Student: The target is a bacterial four helix bundle protein.

Target sequence: MPNSVSNFDFAEEFRQRTKTFALRIMKLADQLPTEPSCHVAGMQILRAGTSVAANYRAACRARSEREFNAKLHIALEEADKAVLWLELLNEGGHLPFGKLDDLLTEAREPLRPSSGKQKRPPRRN

Starting binder: MSEEEEEYRERIKDVFEELKALEDPSEEELEEILEKLKKIRRDFRGNLKAQNMVNLLLATLKVYYGVESDV

Tutor: Every structure and outcome here is computed rather than measured, with each effect drawn from comparing predicted interfaces.

Student: Tell me if mutating the binder's lysine 13 to glycine, asparagine 52 to alanine and tyrosine 64 to phenylalanine compromises predicted binding.

Tutor: Yes, it does. Originally, Lys13 rests on target Phe8, Asn52 meets target Phe68, and Tyr64 hydrogen-bonds to the target's Leu111 backbone. Phenylalanine lacks tyrosine's hydroxyl, but the variant has no reliable pose, and no single mutation can be blamed.

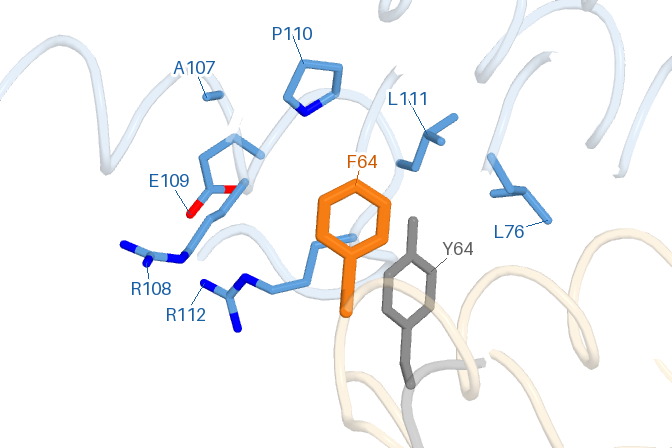
Tyrosine 64 to phenylalanine, with the old side chain gray, the new one orange, and target residues, including Leu111, blue. Each close-up shows one of several predicted models, with close polar atoms joined by dashes; the text follows the consensus of the predictions, so the two can differ.

Student: What would you expect from lysine 13 to isoleucine, lysine 20 to asparagine and tyrosine 64 to lysine?

Tutor: Expect weaker binding, likely. In the incumbent, our best design so far, Lys20 touches target Pro113 and Ser114, while Tyr64 lies against target Glu109, Leu111 and Arg112. Disturbing both may loosen that loop's contact, though the variant's placement is uncertain.

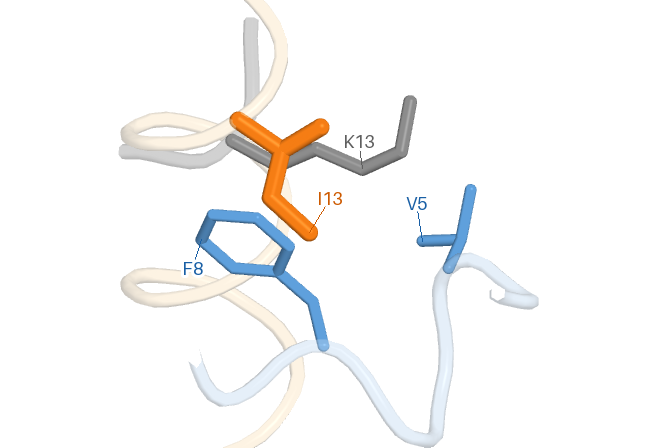
Lysine 13 to isoleucine, overlaid on the incumbent's pose, near target Val5 and Phe8.

Student: What happens with glutamate 6 to arginine, alanine 59 to isoleucine and valine 63 to lysine?

Tutor: Predicted binding rises sharply, making this the incumbent. On binder helix 3, Ala59 only grazes target Leu72, whereas Ile59 packs against target Asn69, Leu72 and His73. Lys63 keeps valine's contact with target Leu76 and adds a salt bridge to target Asp80. Position 6 has no steady contact either way, so fuller packing and charge pairing plausibly share the credit.

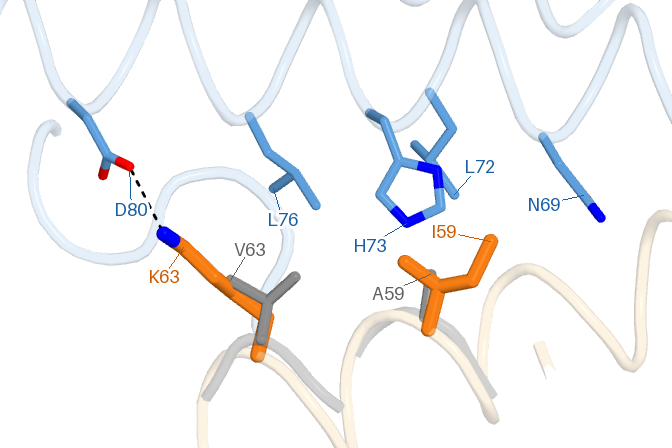
Alanine 59 to isoleucine and valine 63 to lysine, with target Leu72, Leu76 and Asp80.

Student: True or false: leucine 48 to glycine, leucine 56 to isoleucine and lysine 63 to isoleucine weaken predicted binding.

Tutor: True, greatly, and no dependable pose emerges. Glycine removes the side chain meeting target Arg63, Ser64 and Glu65, and Ile63 cannot form a salt bridge. Ile56 branches nearer the backbone than leucine, perhaps fitting the target's aromatic cluster poorly.

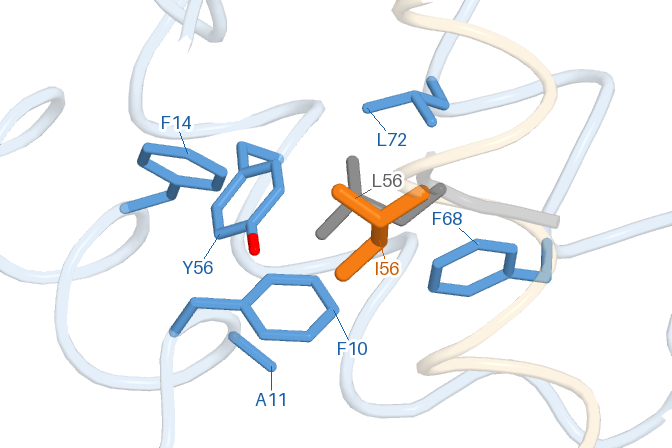
Leucine 56 to isoleucine, among target Phe10, Phe14, Tyr56 and Phe68.

Student: Does methionine 1 to leucine outperform the incumbent?

Tutor: No, they are predicted to perform alike, so the incumbent stays. At the binder's tip, Met1 merely brushes target Val5 and Ser6, and leucine finds no lasting partner.

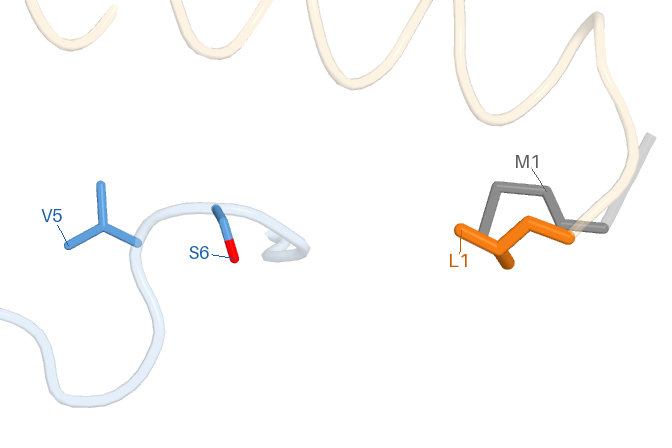
Methionine 1 to leucine, near target Val5 and Ser6.

Student: Tell me if phenylalanine 16 to aspartate compromises modelled binding.

Tutor: No, it stays about level, and Phe16 is retained. From binder helix 1, Phe16 touches target Phe10, Phe14 and Pro113; aspartate touches target Phe8 and Phe10. Binder Leu19 loses target Pro113, but binder Arg9 gains a hydrogen bond to the target's Phe8 backbone, possibly compensating.

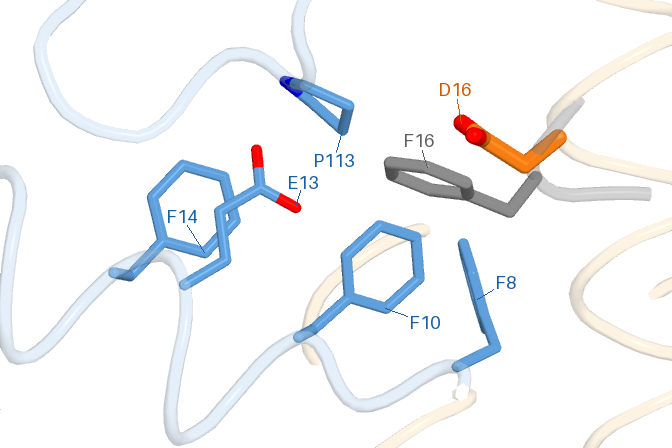
Phenylalanine 16 to aspartate, with target Phe8, Phe10, Phe14 and Pro113.

Student: What would you expect from isoleucine 59 to phenylalanine?

Tutor: Expect much weaker binding. The ring keeps target Leu72 and reaches Leu76 but gives up Asn69 and His73. Binder Leu48 and Asn55 also lose target Glu65. Shape seems to matter here beyond hydrophobicity.

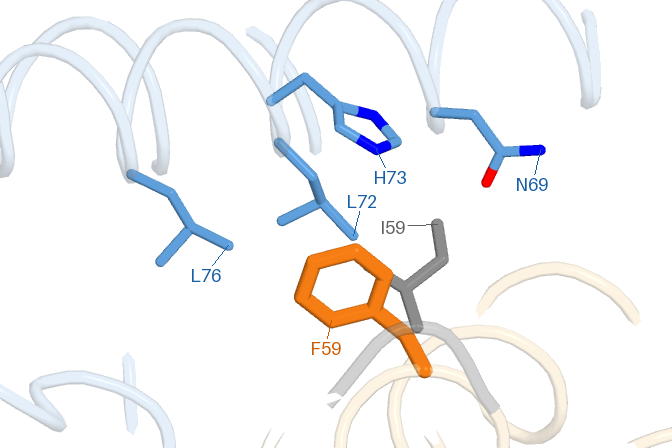
Isoleucine 59 to phenylalanine, with target Asn69, Leu72, His73 and Leu76.

Student: What happens in the lysine 13 to tryptophan variant?

Tutor: Binding likely goes up, and this becomes the incumbent. Lysine touches only target Phe8, while tryptophan spans target Phe8, Asp9, Phe10 and Glu13, so its broad ring probably covers this partly aromatic patch better. Binder Glu10 also gains target Phe8, and binder Arg41 forms a salt bridge with target Glu65.

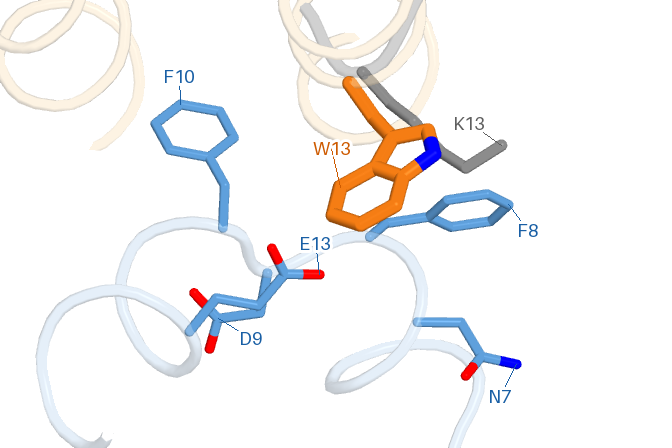
Lysine 13 to tryptophan, with target Phe8, Asp9, Phe10 and Glu13.

Student: True or false: glutamate 10 to arginine, aspartate 24 to tyrosine and tyrosine 65 to isoleucine weaken predicted binding.

Tutor: True, by a wide margin. The incumbent's Glu10 touches target Phe8, its loop residue Asp24 has no steady partner, and its Tyr65 packs and hydrogen-bonds with target Arg112. Isoleucine's side chain cannot make that bond, but without a trustworthy pose the cause stays open.

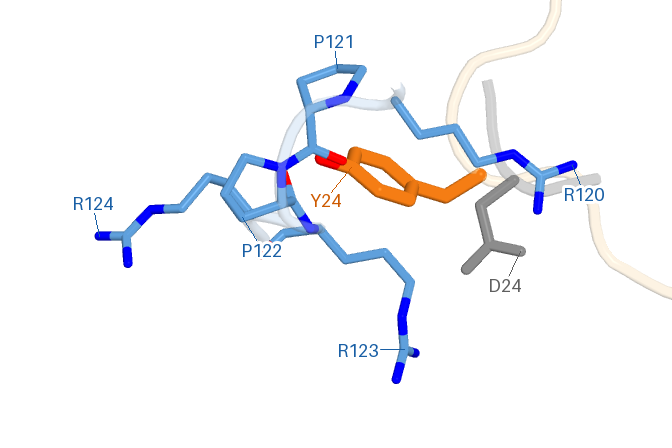
Aspartate 24 to tyrosine, overlaid on the incumbent's pose, near target Arg120 through Arg124.

Student: Does phenylalanine 16 to tyrosine outperform the incumbent?

Tutor: No, predicted binding is similar, so Phe16 stays. Tyrosine keeps target Phe10, Phe14 and Pro113, and trades packing against target Glu13 for a hydrogen bond. That bond may only repay the cost of shedding water.

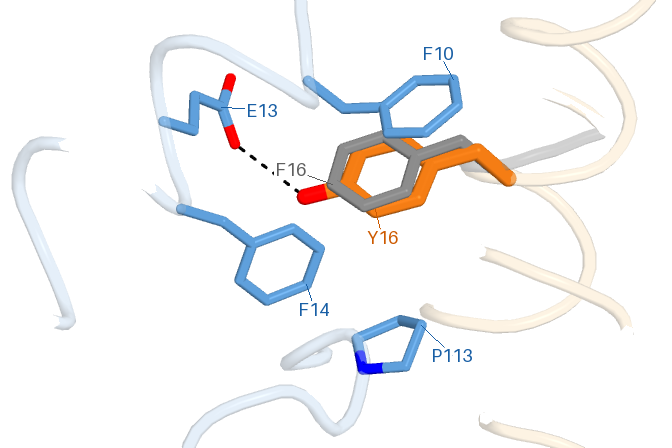
Phenylalanine 16 to tyrosine, with target Phe10, Glu13, Phe14 and Pro113.

Student: Tell me if tyrosine 64 to arginine compromises predicted binding.

Tutor: Yes, severely, and the binder can no longer be placed with confidence. This round isolates Tyr64, suggesting that its packing along the target loop and its bond to the Leu111 backbone there matter. Arginine might also be repelled by target Arg112.

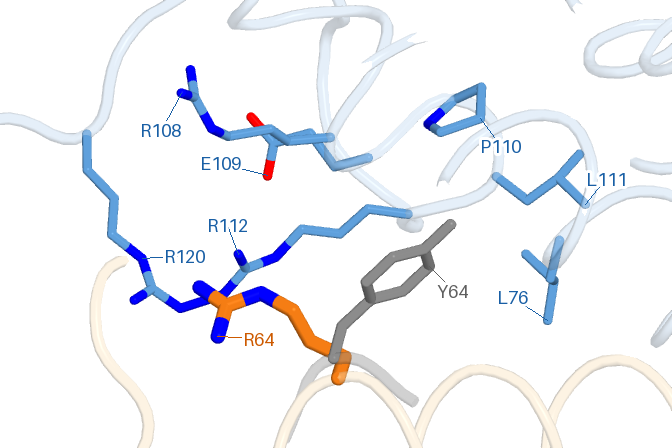
Tyrosine 64 to arginine, overlaid on the incumbent's pose, near target Glu109, Leu111 and Arg112.

Student: What would you expect from leucine 56 to phenylalanine?

Tutor: Expect stronger binding, probably; this is the new incumbent. Phe56 keeps leucine's contacts with target Phe10, Phe14, Tyr56, Phe68 and Leu72, and adds Leu111. The larger ring seems to fill this aromatic pocket better, even though binder Trp13 loses target Glu13 and binder Arg41 loses its salt bridge.

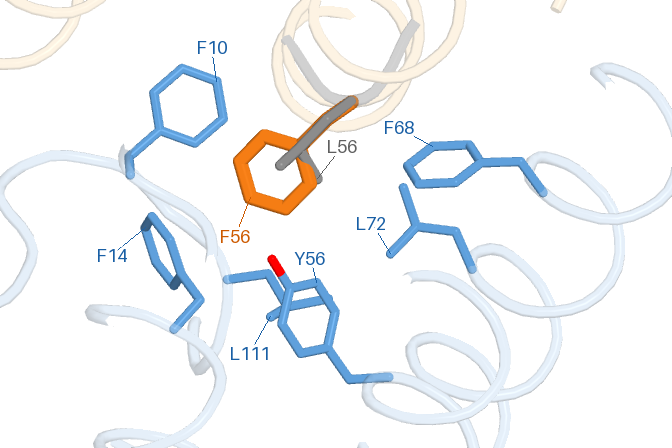
Leucine 56 to phenylalanine, among target Phe10, Phe14, Tyr56, Phe68, Leu72 and Leu111.

Student: What happens with phenylalanine 16 to alanine?

Tutor: Binding likely goes down. Alanine loses the ring's contacts with target Phe10, Phe14 and Pro113. Aspartate and tyrosine, tolerated in earlier incumbents, both reach target Phe10, so reach may count for more than aromaticity.

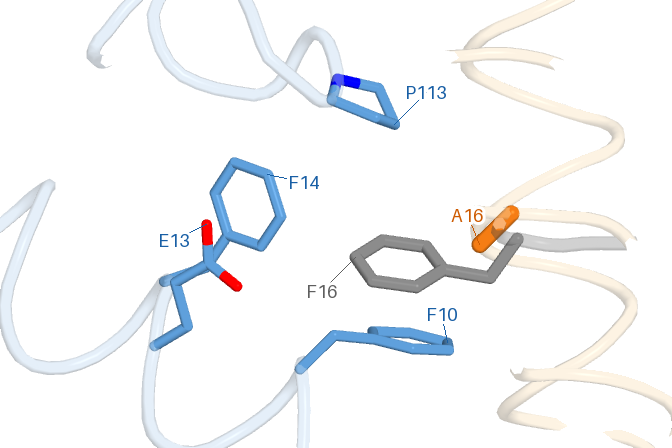
Phenylalanine 16 to alanine, with target Phe10, Phe14 and Pro113.

Student: True or false: arginine 9 to leucine, asparagine 52 to isoleucine and tyrosine 65 to glutamate weaken predicted binding.

Tutor: True, drastically, leaving the pose unresolved. Leucine cannot keep Arg9's salt bridge to target Asp9, and the other mutations replace partners of target Phe68 and Arg112. Their effects cannot be separated.

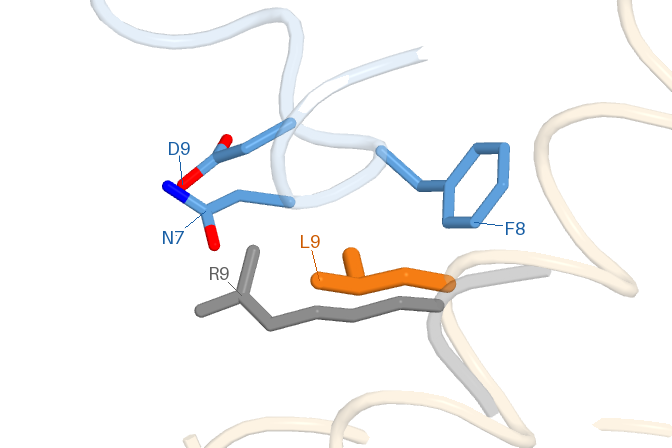
Arginine 9 to leucine, overlaid on the incumbent's pose, near target Phe8 and Asp9.

Student: Does leucine 48 to serine outperform the incumbent?

Tutor: No, they are modelled as about equal, and Leu48 stays. Serine gives up leucine's contacts with target Arg63, Ser64 and Glu65, suggesting that packing on this polar stretch contributes little.

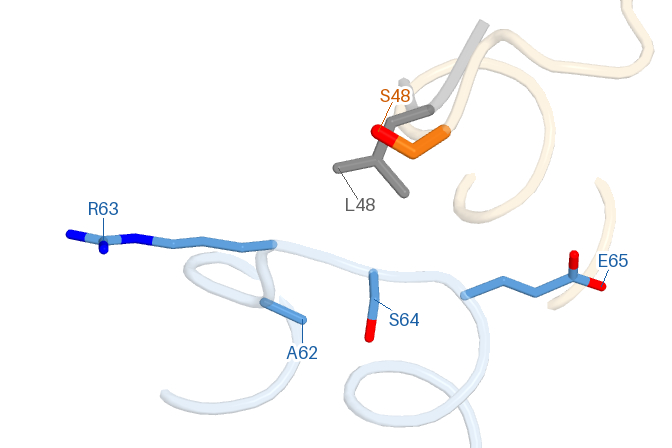
Leucine 48 to serine, beside target Arg63, Ser64 and Glu65.

Student: Tell me if tryptophan 13 to lysine, phenylalanine 16 to isoleucine and asparagine 52 to histidine compromise predicted binding.

Tutor: Yes, heavily. His52 keeps target Phe68 and adds Ala62 and a hydrogen bond to the Ser64 backbone. However, Lys13 retains only target Phe8, Ile16 has no stable contact, and binder Ile12, Leu19 and Lys20 lose packing. Helix 1's losses apparently outweigh several gains along helix 3.

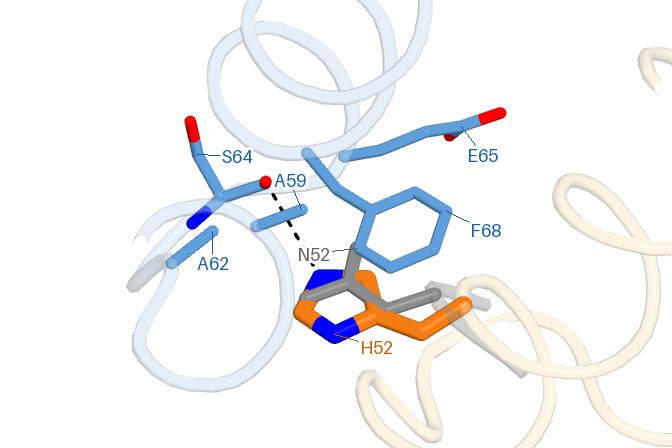
Asparagine 52 to histidine, with target Ala62, Ser64 and Phe68.

Student: What would you expect from glutamate 10 to valine, asparagine 55 to tyrosine and leucine 57 to methionine?

Tutor: Expect far weaker binding. Val10 makes fuller contact with target Phe8, and Met57 keeps target Phe10. Tyr55 preserves asparagine's hydrogen bond to target Asn69 but not to Glu65, while binder Ile59 loses target Asn69 and His73. The bulky tyrosine may displace its neighbour, though this round doesn't isolate it.

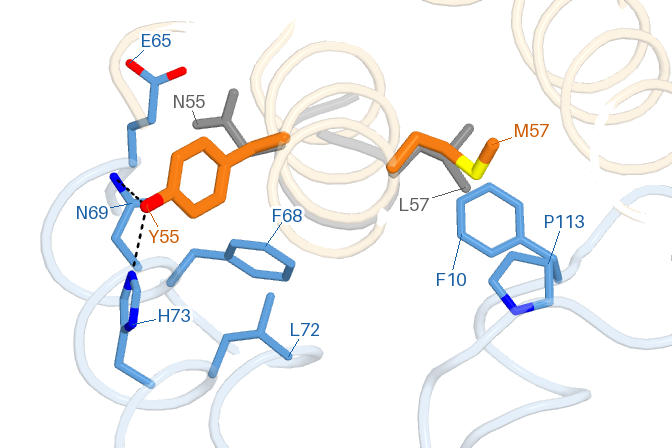
Asparagine 55 to tyrosine and leucine 57 to methionine, with target Phe10, Glu65 and Asn69.

Student: Which design is best overall?

Tutor: The one carrying Arg6, Trp13, Phe56, Ile59 and Lys63, which has a confident modelled interface and is predicted to bind far better than the start.

Its sequence: MSEEEREYRERIWDVFEELKALEDPSEEELEEILEKLKKIRRDFRGNLKAQNMVNFLLITLKKYYGVESDV

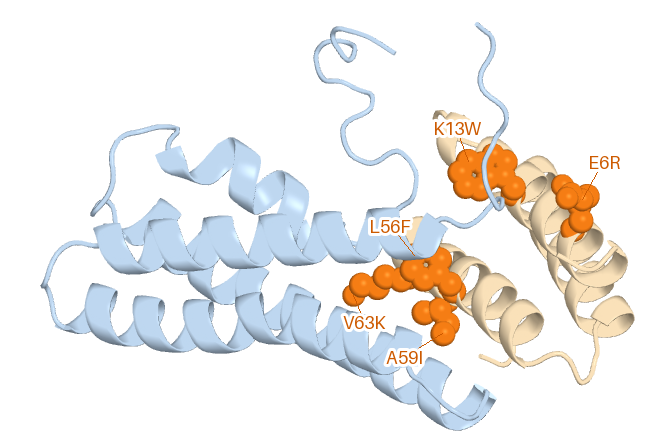
The final complex, target pale blue and binder pale orange, with side chains that differ from the start as orange spheres.

Student: What does this target want from a binder?

Tutor: The predictions favor large aromatics against its phenylalanine-rich surface: Trp13 over target Phe8 and Phe10, and Phe56 in the neighbouring pocket. They also favor Tyr64 along the target's Leu111 loop, branched Ile59 against target Leu72 and His73, and probably Lys63 opposite target Asp80, although that mutation never appears alone.

Binder position 16 seems to need a side chain that reaches target Phe10, while positions 1 and 48 look tolerant. The predictions argue against alanine at 16, phenylalanine at 59 and arginine at 64. Keeping the hydrogen bonds of binder Asn55 and Tyr65 also looks prudent, though that rests mainly on combined mutations.